Mutations at the interface of a minibinder and a DUF6922 protein

The target was a DUF6922 domain-containing protein from Bacteroidota: MEKLTKNIPNLHPKFFWDFRFDSIDWDGGYKMVIARIVERGGQDQIDEIVRFYGREKVIKAVREEISFLPNYAIEDALKFFPELKKEEMHCYVNRKDKPYHWI

The starting design was a minibinder of 92 residues: GLLSYTVLYRMADDDRNILTVEDENGKKYVIIISSSGSLRIYDFEDYINYPSPESEKYTIKKVLKATEDEFEAIVEDENGNEYIVRLVVPPR

Folding the sequences together gives this model.
Amino acid sequence: MEKLTKNIPNLHPKFFWDFRFDSIDWDGGYKMVIARIVERGGQDQIDEIVRFYGREKVIKAVREEISFLPNYAIEDALKFFPELKKEEMHCYVNRKDKPYHWI
Amino acid sequence: GLLSYTVLYRMADDDRNILTVEDENGKKYVIIISSSGSLRIYDFEDYINYPSPESEKYTIKKVLKATEDEFEAIVEDENGNEYIVRLVVPPR
Repeated sequence: MEKLTKNIPNLHPKFFWDFRFDSIDWDGGYKMVIARIVERGGQDQIDEIVRFYGREKVIKAVREEISFLPNYAIEDALKFFPELKKEEMHCYVNRKDKPYHWI
Repeated sequence: GLLSYTVLYRMADDDRNILTVEDENGKKYVIIISSSGSLRIYDFEDYINYPSPESEKYTIKKVLKATEDEFEAIVEDENGNEYIVRLVVPPR
């Protein structure tokens, strides 16, 4: 019986310390992966998620789908993706109404 | 008592904040704070390795401080004992 091998991104496991790396659902968990790399990764890791997911999907996730990034990561996202505007980002607009979402 | 942690990572979904934290000795936990006011603390290794890990269960009674980098609250366990939980996000 022949099994299909999954294509996986070349991302450093240190960013995913809270998961079993070999068990990550890279396709279905893309929002978590993108958020993690925007917050904790450098340009090389950003380039890899863009290669793996495609720029359009990454931009859509950062603009519309990710619910939370800390302030410094929002600023970094704008540098990584110059086509973004802070006022378009769900995680920024959502915070403006509820700036400290501990509960 | 005082339950004091440094926040290593925080994420959220629609109803919860999910925090990876460490205590003063460097031991790691996952803390889940729900919009209902529940607060659960899991051993980190149990959380990542088991589908239904046990947790310490608390109810938030009063928020004492909530800033971008600090959360402090009075919580009550299942037996009615009160604690202060303090979470601090270190500077970047």

Every structure and effect described here rests on a computed prediction of the interface, and none was measured.

The first round put glutamine in place of binder Val7, and computed binding was essentially unchanged. Valine, in the first strand, had no stable contact with the target, and glutamine only grazed target Trp102. Hydrogen bonds formed elsewhere to target His101 and Lys98, while one to Asn71 was lost. The starting design remained the baseline.

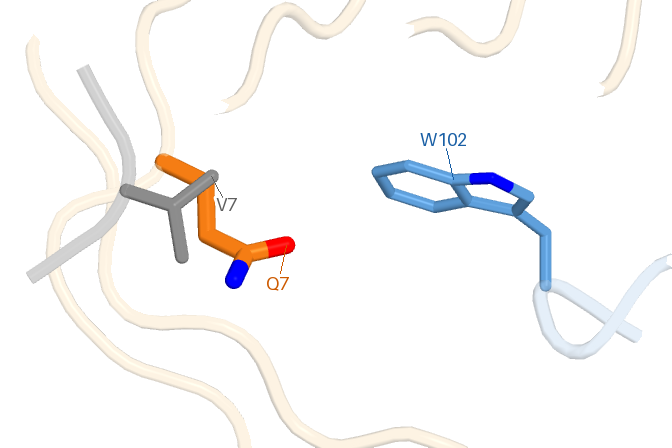
Glutamine in place of binder Val7 near target Trp102, with the old side chain gray, the new one orange and target residues blue. Only one of the repeated predictions is pictured each time, with dashes for its possible hydrogen bonds; the text follows the consensus of the predictions, so the two can differ.

In round two, lysine in place of binder Tyr9 and valine in place of Ser34 were predicted to impair binding. Tyr9, in the first strand, had lain against target Trp17, Arg36, Glu39 and Arg40 and hydrogen-bonded to Arg36, whereas Ser34, in the third, scarcely reached target Ile103. The variant could not be placed reliably, but a positive charge between two arginines was a plausible liability.

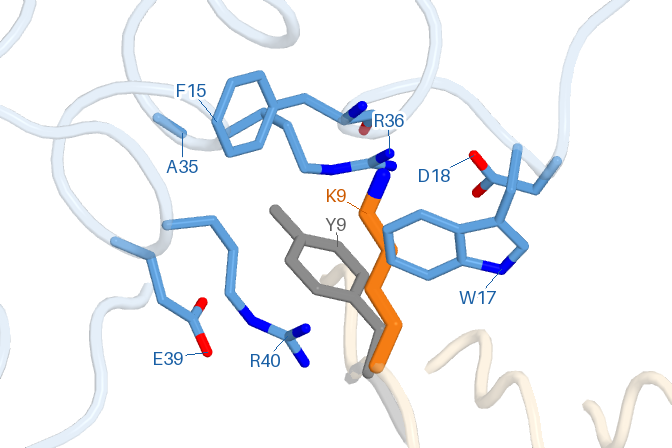
Lysine in place of binder Tyr9, overlaid on the earlier pose beside target Trp17, Arg36, Glu39 and Arg40.

Round three introduced tryptophan in place of both Arg10 and Arg92 of the binder, and computed binding went down. Arg10 had rested against target Phe68 and Trp102, and the terminal Arg92 had hydrogen-bonded to target Tyr72. Aromatic partners might seem to suit tryptophan, but its rigid rings may have fitted less readily than a flexible arginine. No dependable complex emerged to check this.

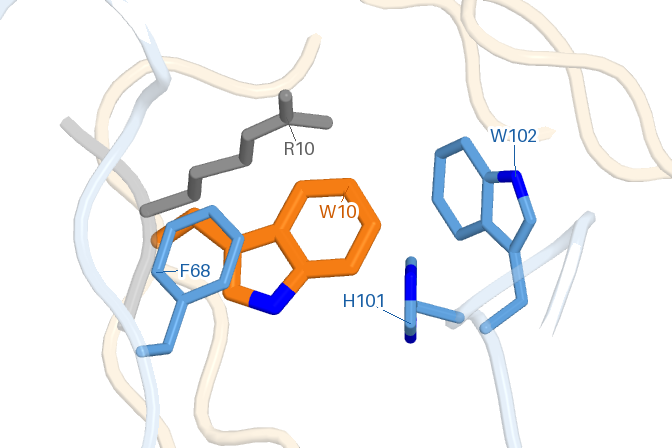
Tryptophan in place of binder Arg10, with target Phe68, His101 and Trp102.

With isoleucine in place of Ala66 and glutamine in place of Arg92, the binder of round four was predicted to bind more weakly. Ala66, in the fifth strand, had lightly touched target Tyr100 and Trp102. A branched side chain may have crowded that loop, or glutamine may have lost the hold on target Tyr72; the modelled arrangement was too uncertain to decide.

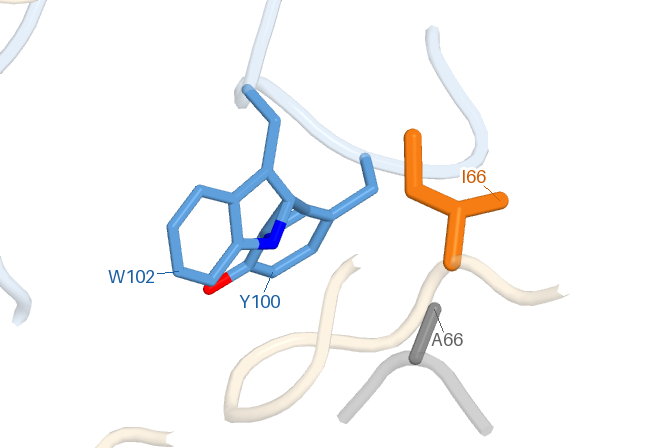
Isoleucine in place of binder Ala66, with target Tyr100 and Trp102.

Round five combined phenylalanine in place of binder Ala66 with isoleucine in place of Glu68, giving a predicted loss. Glu68, in a loop, had hydrogen-bonded to target Asn71, which an isoleucine side chain cannot do. Bulk at position 66 was again a possible cause, although the variant had no well-defined position on the target.

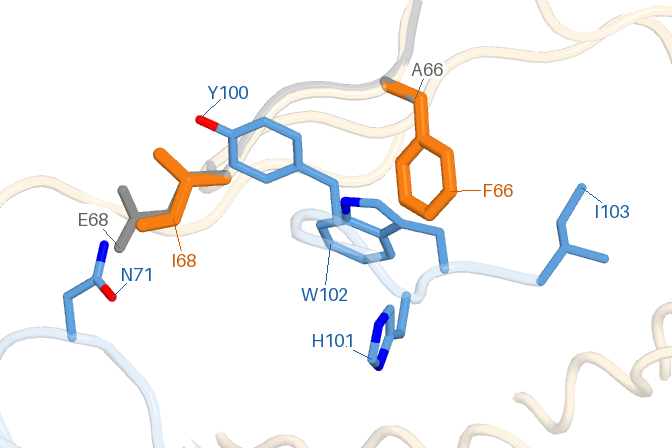
Isoleucine in place of binder Glu68 and phenylalanine in place of Ala66, overlaid on the earlier pose beside target Asn71, Tyr100 and Trp102.

Glycine in place of binder Tyr9 and aspartate in place of Ser35, tested in round six, were expected to reduce affinity. Glycine removed the ring that had covered target Trp17 and Arg36, and may also have loosened the strand. Aspartate brought a charge to a loop near the nonpolar target Ile103. Either could have contributed, and the new contacts could not be established.

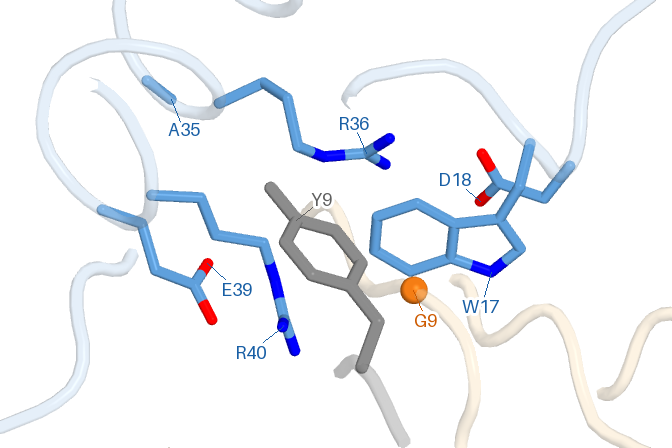
Glycine in place of binder Tyr9, with target Trp17, Arg36, Glu39 and Arg40.

In round seven, methionine in place of binder Leu87 left computed binding about level. From the seventh strand, the longer side chain settled against target Trp102, which leucine had only brushed, while binder Tyr9 lost its packing with target Arg40. Either nonpolar residue appeared acceptable, and leucine was kept.

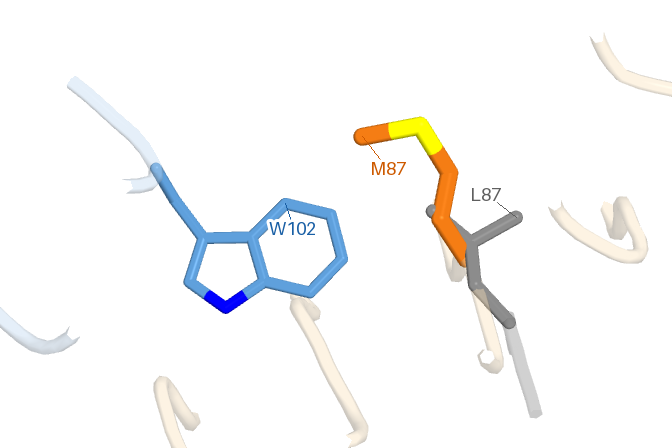
Methionine in place of binder Leu87, with target Trp102.

Round eight placed glutamate in place of binder Arg10 and tyrosine in place of Phe44, and the pair was predicted to impair binding. Glutamate probably suited the rings of target Phe68 and Trp102 less well than arginine, since aromatic faces favor cations. Phe44, in the binder's helix, had lain against target Asp18, but without a trustworthy complex the effect of its added hydroxyl remained unknown.

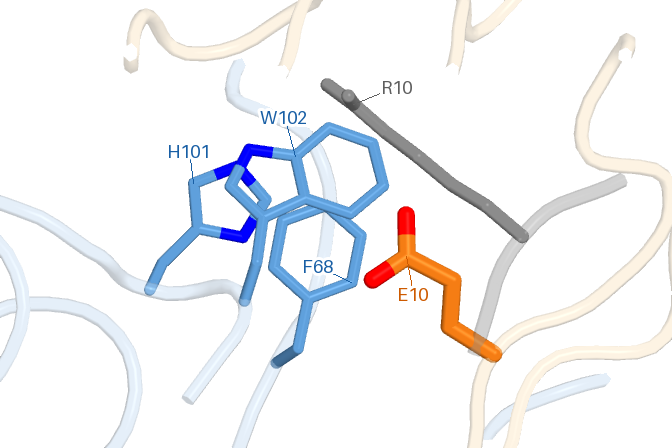
Glutamate in place of binder Arg10, with target Phe68, His101 and Trp102.

Isoleucine in place of binder Met11 and tyrosine in place of Ser34 brought a predicted loss in round nine. The original residues had made only glancing contact, with target Met32 and Ile103 respectively, and the variant's placement was uncertain. These sparse contacts did not explain the result.

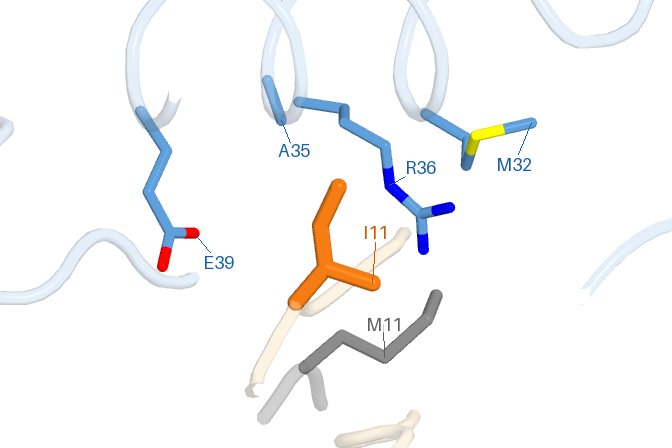
Isoleucine in place of binder Met11, with target Met32, Ala35, Arg36 and Glu39.

In round ten, isoleucine in place of binder Leu8 made no appreciable difference to predicted binding. This first-strand residue hydrogen-bonded to target Arg40 through its backbone, so the bond could survive the exchange of similar side chains.

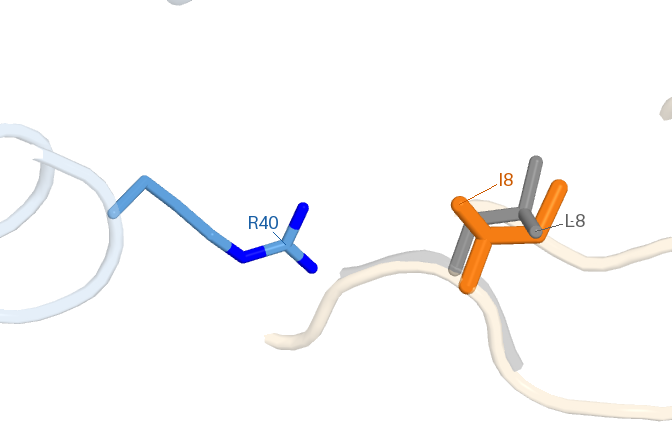
Isoleucine in place of binder Leu8, with target Arg40.

Round eleven tested alanine in place of binder Ser35, and computed binding held steady. Both residues merely skimmed target Ile103, suggesting that the hydroxyl was dispensable. Binder Ala12 gained packing with target Phe68 to no evident benefit, and the baseline was still the starting design.

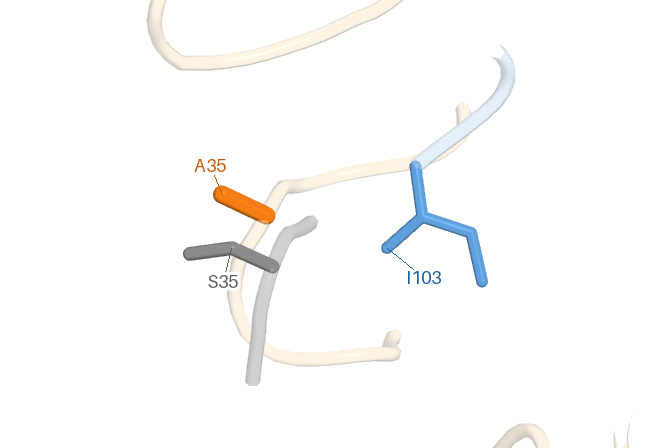
Alanine in place of binder Ser35, with target Ile103.

In round twelve, phenylalanine in place of binder Met11 and leucine in place of Phe71 were predicted to improve binding. Where methionine had hardly reached target Met32, the ring lay across Lys31, Met32 and Ala35 of a target helix, and neighboring binder Ala12 gained a backbone-to-backbone hydrogen bond with target Ser67. Leu71, in the sixth strand, kept contact with target Trp102 but gave up Ile103, and binder Tyr9 lost much of its packing. A flat ring covering the space beside the small target Ala35 was the likelier source of the gain, although neither mutation was tested alone. Both entered the baseline.

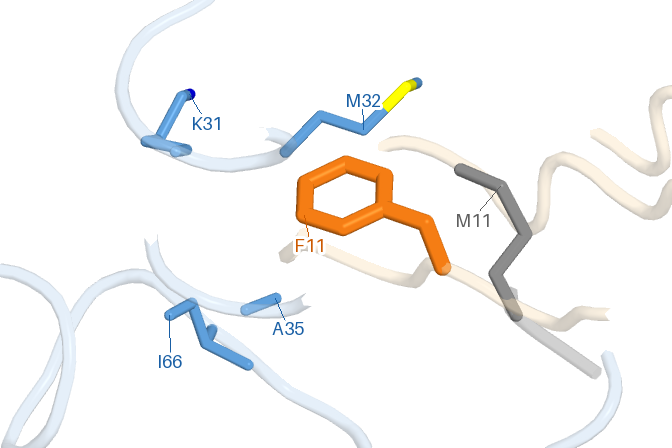
Phenylalanine in place of binder Met11, with target Lys31, Met32, Ala35 and Ile66.

Round thirteen introduced tyrosine in place of binder Asp13 and isoleucine in place of Arg92, and computed binding went down. Asp13, in the first strand, had formed a salt bridge with target Lys31 and a backbone hydrogen bond to target Ser67; tyrosine simply leaned against the lysine. Ile92 no longer held target Tyr72, and binder Asp14 also lost its bond to target Ser67. New packing by binder Val7 and Tyr9 apparently could not make up for these losses.

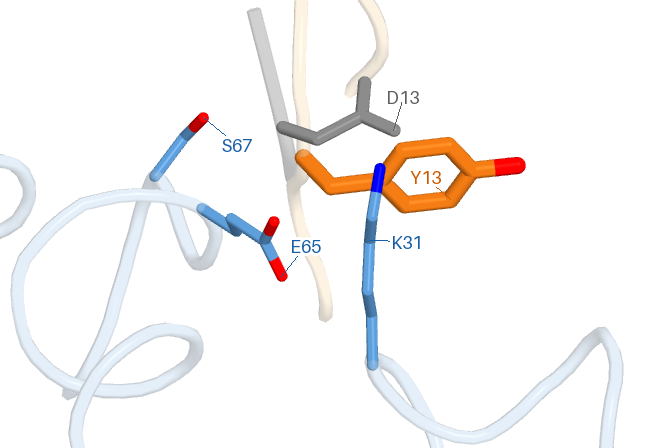
Tyrosine in place of binder Asp13, with target Lys31, Glu65 and Ser67.

With tyrosine in place of Arg10 and glutamate in place of Asp13, the binder of round fourteen was predicted to bind far more weakly. In the baseline, Arg10 both lay against target Phe68 and Trp102 and hydrogen-bonded to the backbone of target His101. Tyrosine may have forfeited that bond, while glutamate kept the charge of Asp13 but may have been too long for the same pairing with target Lys31. No reliable structure was available to separate these possibilities.

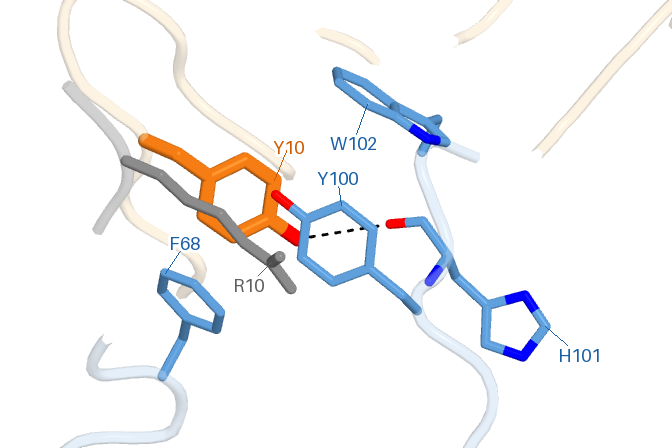
Tyrosine in place of binder Arg10, with target Phe68, Tyr100, His101 and Trp102.

Leucine in place of binder Phe44, the sole mutation of round fifteen, gave a predicted gain. Leucine preserved the contact with target Asp18, and binder Ile48, a turn along the helix, now met target Asp18 and Phe19. The smaller side chain may have let the helix sit more snugly against this target loop, even though hydrogen bonds to target Arg20 and Ser67 were lost. Leu44 was carried forward.

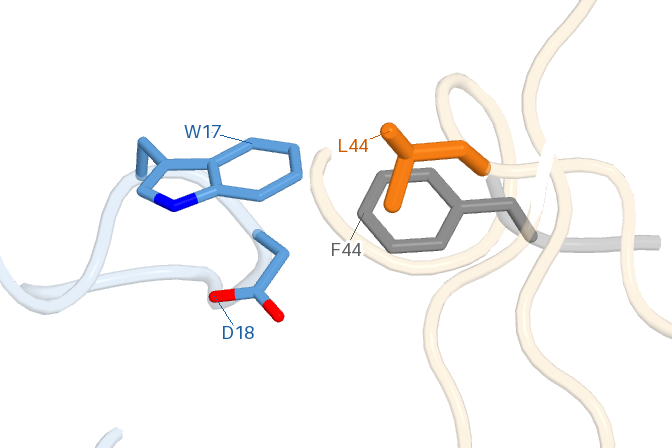
Leucine in place of binder Phe44, with target Trp17 and Asp18.

Round sixteen paired phenylalanine in place of binder Arg10 with methionine in place of Lys28, and computed binding went up. Phe10 lost the hydrogen bond to the backbone of target His101 but packed against that residue as well as Phe68 and Trp102. In the third strand, Met28 just reached target Trp17, where lysine had made no lasting contact. An aromatic residue could therefore be accommodated at position 10, although its own contribution was not isolated. Both mutations joined the baseline.

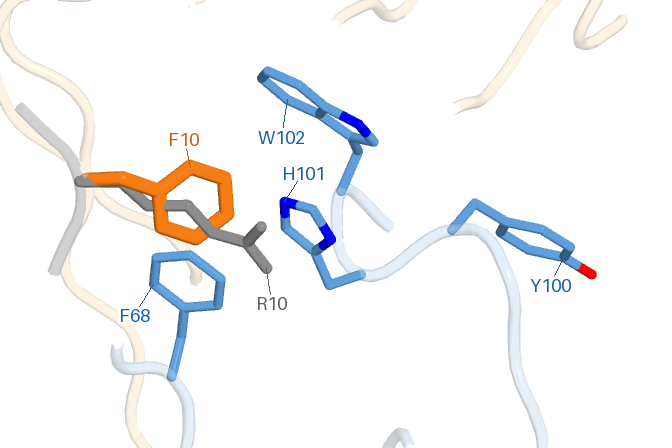
Phenylalanine in place of binder Arg10, with target Phe68, Tyr100, His101 and Trp102.

In round seventeen, lysine in place of binder Tyr9 and glutamate in place of Ala66 were expected to reduce affinity sharply. Tyr9 had contacted target Trp17, Met32, Arg36 and Glu39, and Ala66 had rested against target Tyr100. The variant could not be positioned with confidence. As in earlier rounds, a cation near the target's arginines and a larger residue at position 66 were both plausible causes.

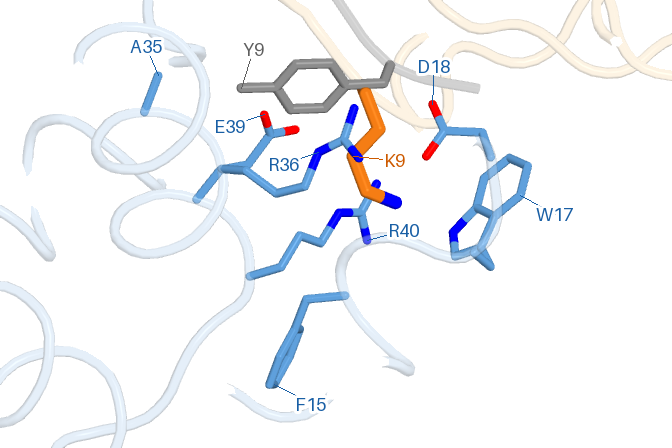
Lysine in place of binder Tyr9, with target Trp17, Arg36, Glu39 and Arg40.

Round eighteen put methionine in place of binder Tyr9 and arginine back in place of Phe10, and the design was predicted to bind more tightly. Met9 lay against target Trp17, Arg36 and Arg40, its flexible, uncharged chain perhaps suiting the indole ring and the arginines' hydrocarbon stems. Arg10 kept the packing with target Phe68 and Trp102 and added hydrogen bonds to the backbone of target Tyr100 and His101. Binder Thr20 and Met28 also closed in on target Trp17. The credit could not be divided, and the pair was adopted into the baseline.

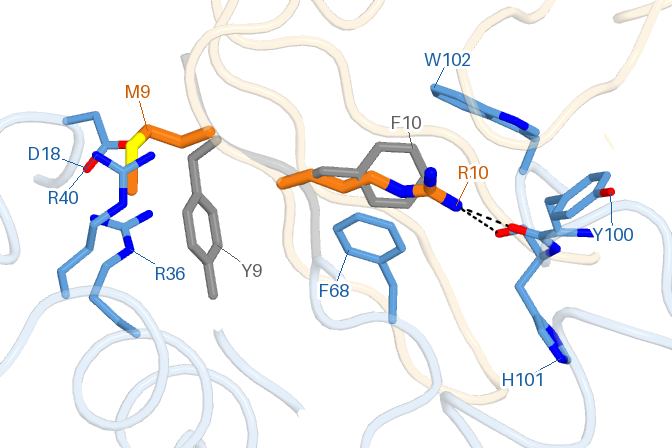
Methionine in place of binder Tyr9 and arginine in place of Phe10, with target Arg36, Arg40, Phe68, Tyr100, His101 and Trp102.

Tyrosine in place of binder Met9 and isoleucine in place of Phe11 produced a large predicted loss in round nineteen. Tyr9 still packed against target Trp17, Arg36 and Glu39, but Ile11 only grazed target Met32, leaving Lys31 and Ala35 behind. Binder Ala12 lost its backbone bond to target Ser67, and Arg10 lost its contacts with target Tyr100 and Trp102. Because tyrosine had served in earlier baselines, removal of the ring at position 11 was probably the greater cause.

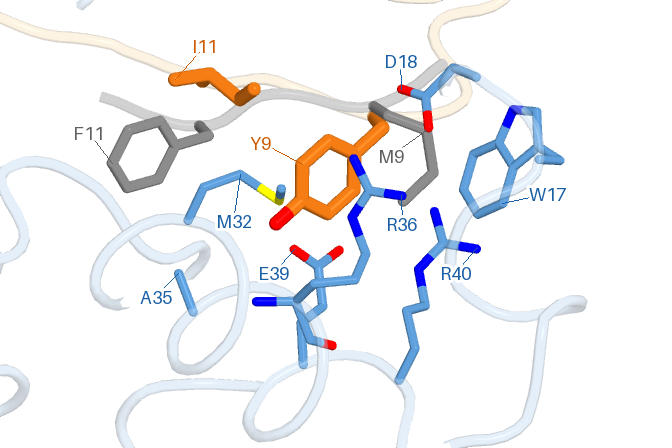
Tyrosine in place of binder Met9 and isoleucine in place of Phe11, with target Trp17, Met32, Ala35, Arg36 and Glu39.

The best design overall was that of round eighteen, which differed from the start by Met9, Phe11, Met28, Leu44 and Leu71. Its interface was modelled with confidence, and it was predicted to bind far more tightly than the starting design.

Its sequence was: GLLSYTVLMRFADDDRNILTVEDENGKMYVIIISSSGSLRIYDLEDYINYPSPESEKYTIKKVLKATEDELEAIVEDENGNEYIVRLVVPPR

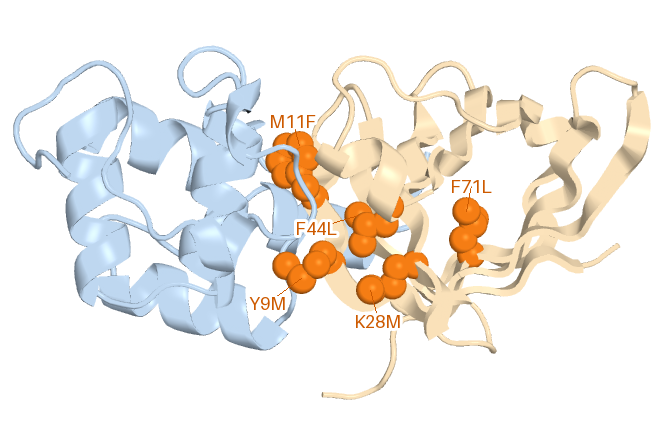
The whole final complex, with the target pale blue, the binder pale orange and side chains that differ from the start as orange spheres.

Taken together, the predictions favored a binder whose first strand carried the core of the interface. They preferred a sizeable uncharged residue at position 9, methionine in the best design, against target Trp17, Arg36 and Arg40, and phenylalanine at 11 across target Lys31, Met32 and Ala35. At position 10, arginine combined packing against target Phe68 and Trp102 with hydrogen bonds to the target backbone, although phenylalanine was also accommodated. Aspartate at 13 paired with target Lys31, and the backbone at 8 and 12 bonded to target Arg40 and Ser67. Around this strand, the favored design had leucine at 44 beside target Asp18, methionine at 28 on target Trp17, nonpolar residues at 71 and 87 against target Trp102, and arginine at 92 on target Tyr72.

The predictions disfavored designs with lysine or glycine at binder position 9, glutamate, tryptophan or tyrosine at 10, isoleucine at 11, larger residues at 34 or 66, or replacements for Asp13 or Arg92. Each of these was tested alongside a second mutation, so the case against any one of them remained an inference.